Interviewer: What is the target, and where does the antibody sit on it?

Designer: It is a HepT-like domain-containing protein from Eubacteriales. The antibody Fv is modelled against a mostly helical surface near the two ends of the target's sequence. Every structure and outcome here is a computer prediction, with no binding measurements behind it.

Interviewer: The target sequence is: MNKSEYIALKARIEYELRNIDLIEKALEKEGLFPKPVSSRISGLDIDSDIARRAIGSYLHDYYSAVEKIASHVCRATGEGMPKGDDWHHQLIFNMTLELNGLRPRLFSIELLNLLNEFRGFRHVFRNVYGINIDSKKEIALLRKLFKTSKLLRRDIAAFLSIMDEALL

The starting antibody, numbered sequentially along each chain, is: VH: EVQLVESGGGLVQPGGSLRLSCAASGFTSSLRGIHWVRQAPGKGLEWVGWIRFSDGKADYADSVKGRFTISADTSKNTAYLQMNSLRAEDTAVYYCARREPFLDYWGQGTLVTVSS VL: DIQMTQSPSSLSASVGDRVTITCRASQDISFRFAWYQQKPGKAPKLLIYSASVLESGVPSRFSGSGSGTDFTLTISSLQPEDFATYYCQQNYYIRITFGQGTKVEIK

The first design is light Ser30Gly/Tyr92Pro. Ser30 grazes the target's Glu14 and Leu17, while Tyr92 packs against and hydrogen-bonds to Lys10 and Glu14. Does this tend to improve or spoil binding?

Designer: It tends to spoil predicted binding. Gly30 only brushes Glu14, Pro92 makes no lasting contact, and light Phe31 loses several target neighbours. Proline lacks a backbone NH and may reshape the loop, but either replacement could be responsible.

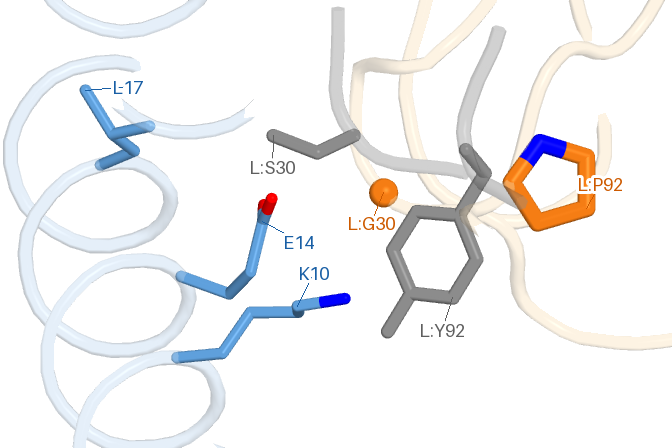
Light Ser30Gly/Tyr92Pro beside target Lys10, Glu14 and Leu17, with old side chains gray, new ones orange and target residues blue. Here and below, any dashes link polar atoms that lie close in one sampled model; only those that persist from model to model count as bonds in the text.

Interviewer: Light Val53, in CDR-L2, rests against the target's Lys150. Is Val53Leu an improvement?

Designer: Yes, a predicted improvement, and it becomes the current lead. Leucine reaches Arg153 and Arg154 as well as Lys150. Their long carbon stems offer a nonpolar surface, which the longer side chain probably covers better.

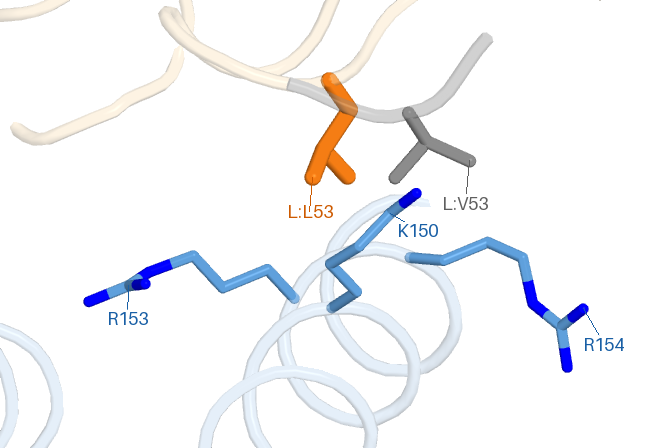
Light Val53Leu with target Lys150, Arg153 and Arg154.

Interviewer: Neither heavy Leu31 nor heavy Asp104 holds a steady contact with the target. Does Leu31Asp/Asp104Ala give better affinity than the current lead?

Designer: Yes, better predicted affinity, so both are carried forward. Asp31 only skims the target's Ile162 and Glu165, and Ala104 stays clear. However, heavy Arg32 gives up its salt bridge to Glu165, heavy Gly33 and His35 gain hydrogen bonds to that glutamate, and heavy Arg52 bonds to the backbone of Ala166. The benefit seems indirect and can't be assigned to either replacement.

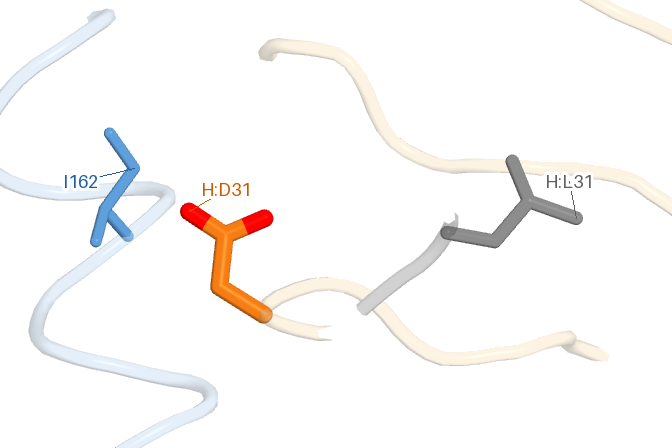
Heavy Leu31Asp near target Ile162, with the old binder overlaid on the new pose.

Interviewer: Light Tyr49, a framework residue, just brushes the target's Arg154. How does Tyr49Trp compare with the current lead?

Designer: It is predicted to bind worse. Tryptophan packs against Arg154 and Ala157, and heavy Arg32 regains its salt bridge, but heavy His35 loses its bond to Glu165 and light Ile94 leaves Leu168. The larger ring may nudge the rest of the interface out of place.

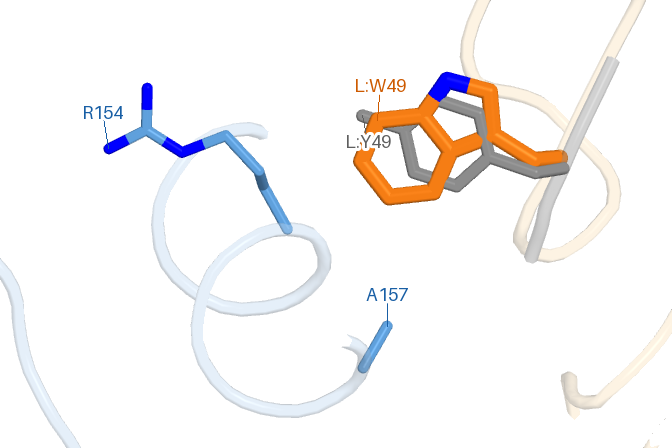
Light Tyr49Trp with target Arg154 and Ala157.

Interviewer: Light Arg32 packs on the target's Leu160 and forms a salt bridge with Asp164, while lying near Lys10, which is also positive. Explain what Arg32Ser does.

Designer: It enhances modelled binding and becomes the current lead. Serine hardly touches the target, only grazing Glu14. Meanwhile heavy Arg32 hydrogen-bonds to Ser161, heavy Arg99 packs against that serine, and heavy Trp50 bonds to Glu165. Removing bulk and repulsion probably lets the heavy chain settle in, outweighing the lost salt bridge.

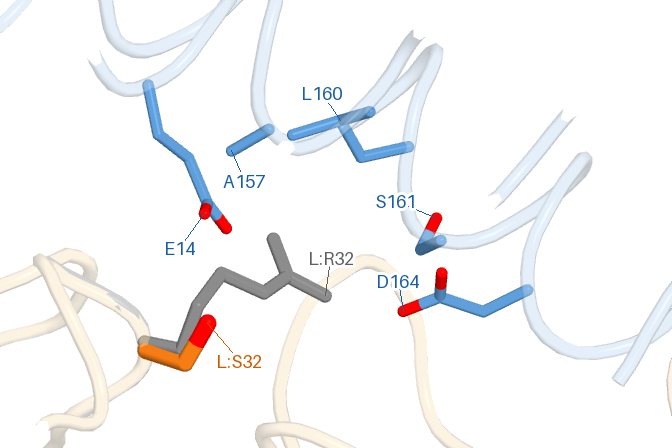
Light Arg32Ser with target Glu14, Ala157, Leu160, Ser161 and Asp164.

Interviewer: In the current lead, light Tyr49 lies against the target's Arg154, and light Leu53 against Lys150, Arg153 and Arg154. Does Tyr49Gly/Leu53Ile improve or worsen binding?

Designer: It worsens it in the prediction. Gly49 has no stable contact, and Ile53 keeps only Lys150 and Arg153. Neither now covers Arg154, a plausible cause, though their effects can't be separated.

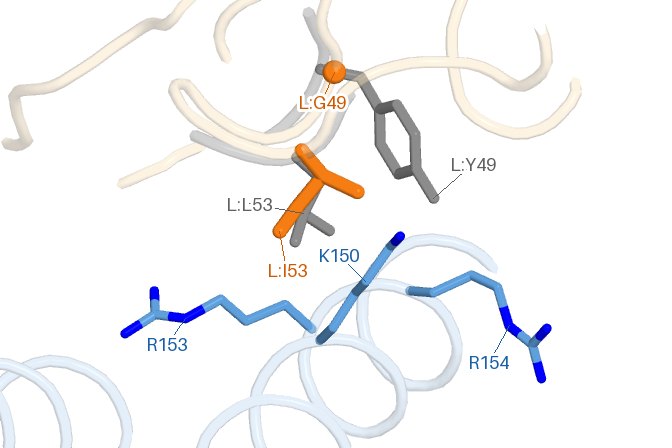
Light Tyr49Gly/Leu53Ile with target Lys150, Arg153 and Arg154.

Interviewer: Light Leu53Val puts the original residue back against those three basic side chains. Does that tend to help or spoil binding?

Designer: It seems to do neither in the model, so leucine stays. Valine touches only Arg153, light Tyr49 picks up Ala157, and light Tyr92 loses its side-chain contacts. Leucine's earlier advantage apparently depends on the rest of the design, and the contacts don't say why.

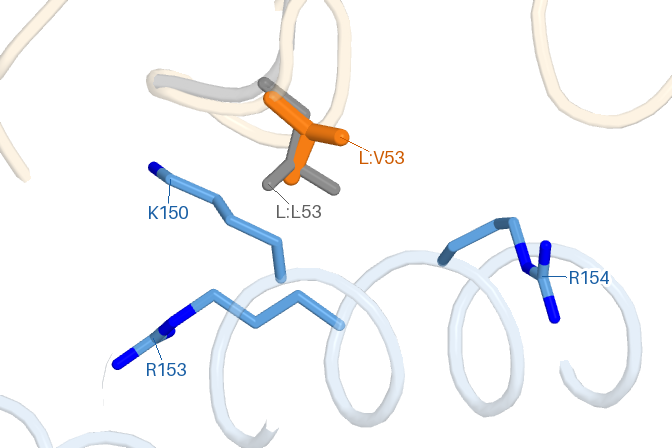
Light Leu53Val with target Lys150, Arg153 and Arg154.

Interviewer: Heavy Arg32 bonds to the target's Ser161 and packs on Ile162, and heavy His35 bonds to Glu165. Is Arg32Tyr/His35Tyr an improvement?

Designer: No, a predicted regression. Tyr35 keeps a bond to Glu165, but Tyr32 merely grazes that residue. Heavy Trp50 loses its bond to Glu165, and heavy Lys57 its bond to the Leu168 backbone. The two rings may fit this polar network poorly.

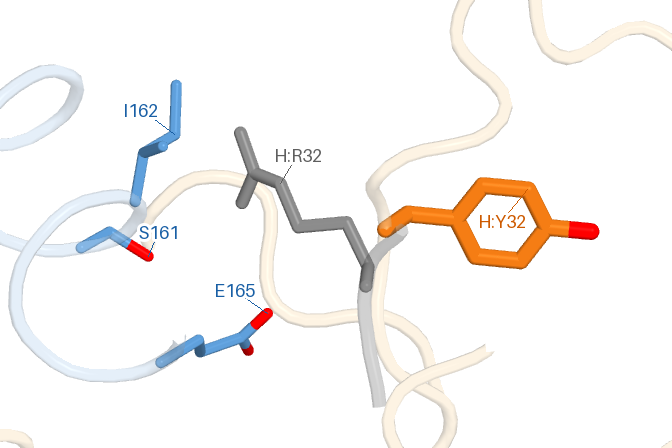
Heavy Arg32Tyr with target Ser161, Ile162 and Glu165.

Interviewer: Light Ser30 now sits against the target's Glu14. Does Ser30Glu give better affinity?

Designer: No, far poorer predicted affinity. The new glutamate presses against Glu14, putting two negative charges together, and light Tyr92 loses its hold on Glu14. Repulsion is the likely explanation.

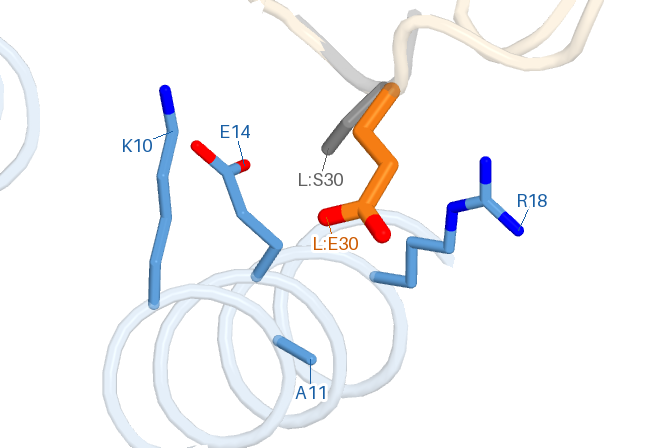
Light Ser30Glu with target Lys10, Ala11, Glu14 and Arg18.

Interviewer: Light Phe31 packs against the target's Leu17, Arg18 and Asp21. How does Phe31Glu compare with the current lead?

Designer: It binds worse in the model. Glutamate forms a salt bridge with Arg153 but abandons all three former partners, and heavy Arg99 loses packing on Ser161 and Asp164. The new charge pair apparently can't make up for the ring's packing.

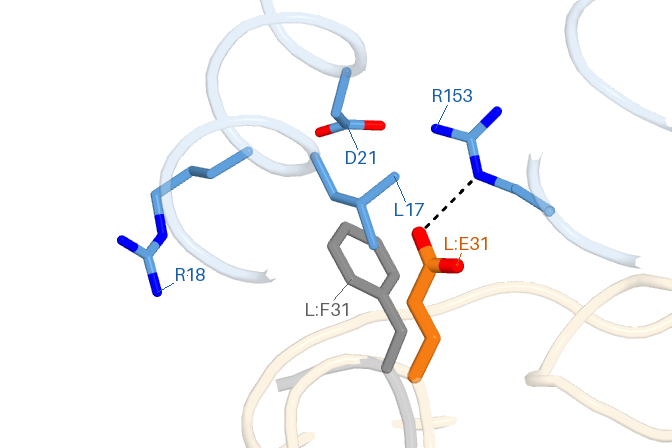
Light Phe31Glu with target Leu17, Arg18, Asp21 and Arg153.

Interviewer: Back to light Tyr49, which leans on the target's Arg154. What does Tyr49Asp do?

Designer: It impairs predicted binding. Despite its complementary charge, aspartate makes no steady contact. It is probably too short to reach the arginine as the ring does.

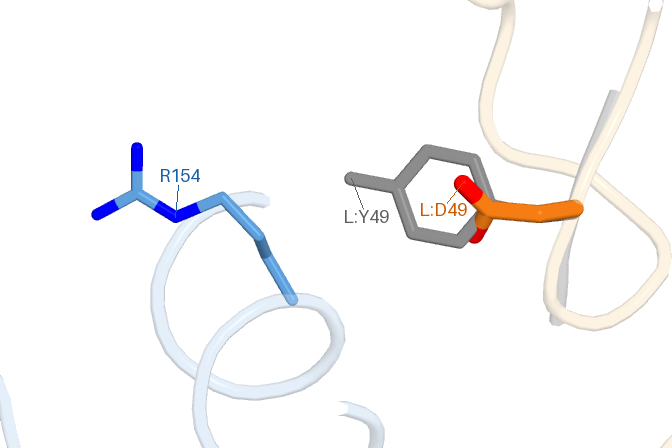
Light Tyr49Asp with target Arg154.

Interviewer: Does light Phe31His, replacing the ring that lies on the target's Leu17, Arg18 and Asp21, improve or worsen binding?

Designer: Neither; the prediction looks neutral, and phenylalanine stays. Histidine still packs on Leu17 and adds a hydrogen bond to Asp21, so a smaller, polar ring seems able to do the same job.

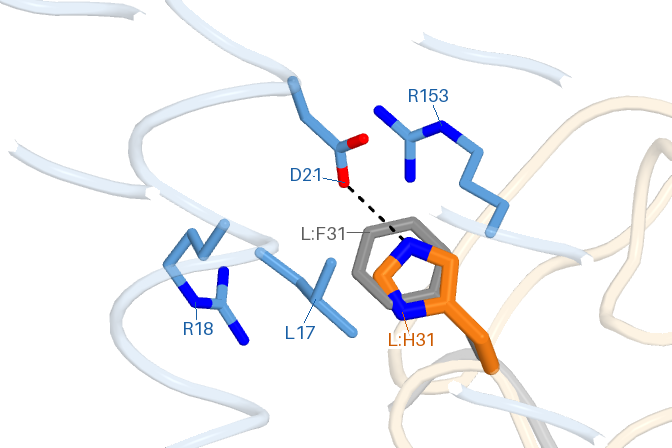
Light Phe31His with target Leu17, Arg18, Asp21 and Arg153.

Interviewer: And light Phe31Gly, at that same spot on the target? Does it tend to improve or spoil binding?

Designer: It spoils predicted binding badly. Glycine makes no lasting contact, and light Tyr92 stops packing on Glu14. Both rings cover Leu17, while glutamate and glycine don't, which suggests that this hydrophobic contact matters. Glycine may also loosen the loop.

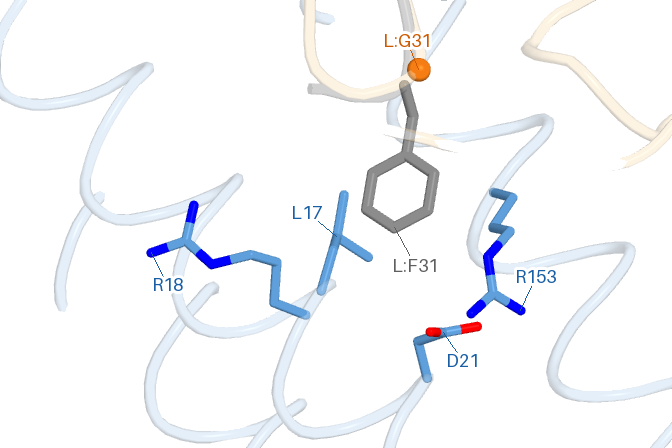
Light Phe31Gly with target Leu17, Arg18, Asp21 and Arg153.

Interviewer: Light Tyr92 packs on the target's Lys10 and Glu14, bonding to Lys10 through its backbone and also to Glu14. Light Ile96 has no regular contact. Is Tyr92Phe/Ile96Phe an improvement?

Designer: No, computed binding is neither better nor worse, and the current lead stands. Phe92 retains only the backbone bond to Lys10, and Phe96 stays off the target. The tyrosine's side-chain contacts look dispensable, unless Phe96 compensates indirectly.

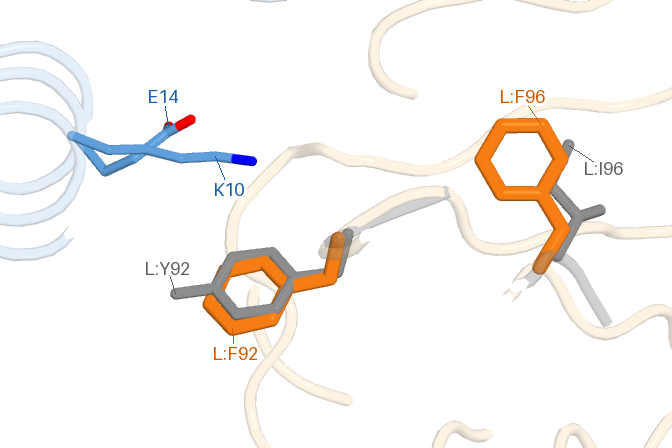
Light Tyr92Phe/Ile96Phe with target Lys10 and Glu14.

Interviewer: Light Tyr49His/Leu53Pro changes the pair that covers the target's Lys150, Arg153 and Arg154. Does it give better affinity?

Designer: No, poorer predicted affinity. His49 still packs on Arg154 and light Ser52 gains a bond to Arg153, but Pro53 touches Arg153 alone. Heavy His35 and Trp50 lose their bonds to Glu165. The antibody may shift as a whole, and either replacement could cause that.

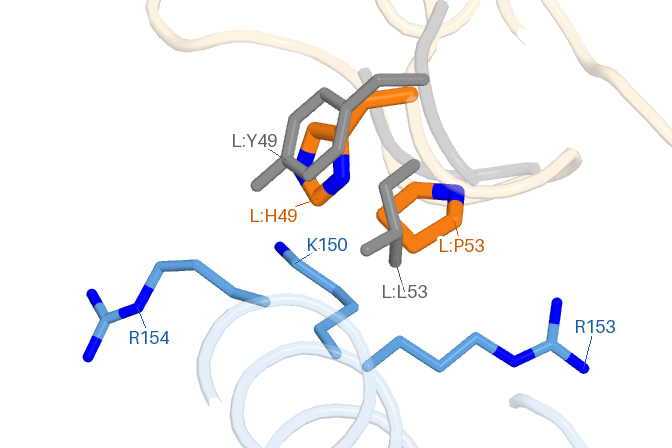
Light Tyr49His/Leu53Pro with target Lys150, Arg153 and Arg154.

Interviewer: Which design comes out best overall?

Designer: The one carrying heavy Leu31Asp/Asp104Ala and light Arg32Ser/Val53Leu. It is predicted to bind far better than the starting antibody, with a confidently modelled interface.

Its sequence is: VH: EVQLVESGGGLVQPGGSLRLSCAASGFTSSDRGIHWVRQAPGKGLEWVGWIRFSDGKADYADSVKGRFTISADTSKNTAYLQMNSLRAEDTAVYYCARREPFLAYWGQGTLVTVSS VL: DIQMTQSPSSLSASVGDRVTITCRASQDISFSFAWYQQKPGKAPKLLIYSASLLESGVPSRFSGSGSGTDFTLTISSLQPEDFATYYCQQNYYIRITFGQGTKVEIK

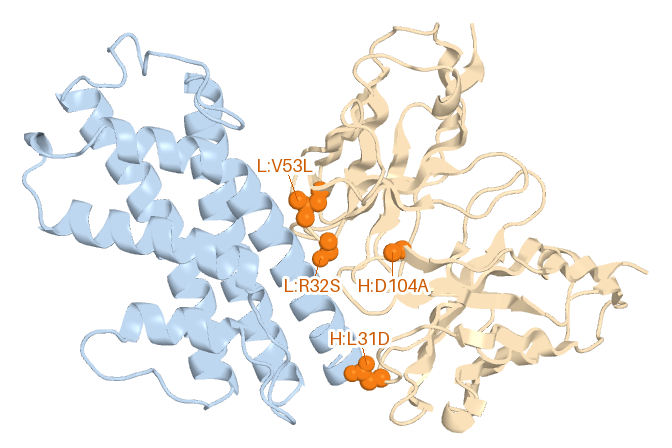
The final complex, with the target pale blue, the binder pale orange and side chains that differ from the start as orange spheres.

Interviewer: So what does this target want from a binder?

Designer: The predictions favor a polar network around the target's last helix. Heavy Gly33, His35 and Trp50 hydrogen-bond to Glu165, heavy Arg32 bonds to Ser161, and heavy Arg99 pairs with Asp164. Heavy Arg52 and Lys57 hold the backbone near the target's C-terminus.

On the light chain, they favor a ring at 31, phenylalanine or histidine, over the target's Leu17, and small, neutral serines at 30 and 32. Position 92 seems to need its backbone bond to Lys10 more than its hydroxyl. Against the target's basic patch, tyrosine suits light 49, with leucine or, in the final setting, valine at 53.

They disfavor a negative charge beside the target's Glu14, arginine at light 32, glycine at light 31, and tryptophan or aspartate at light 49. They also caution against trading a well-packed ring for a hoped-for salt bridge.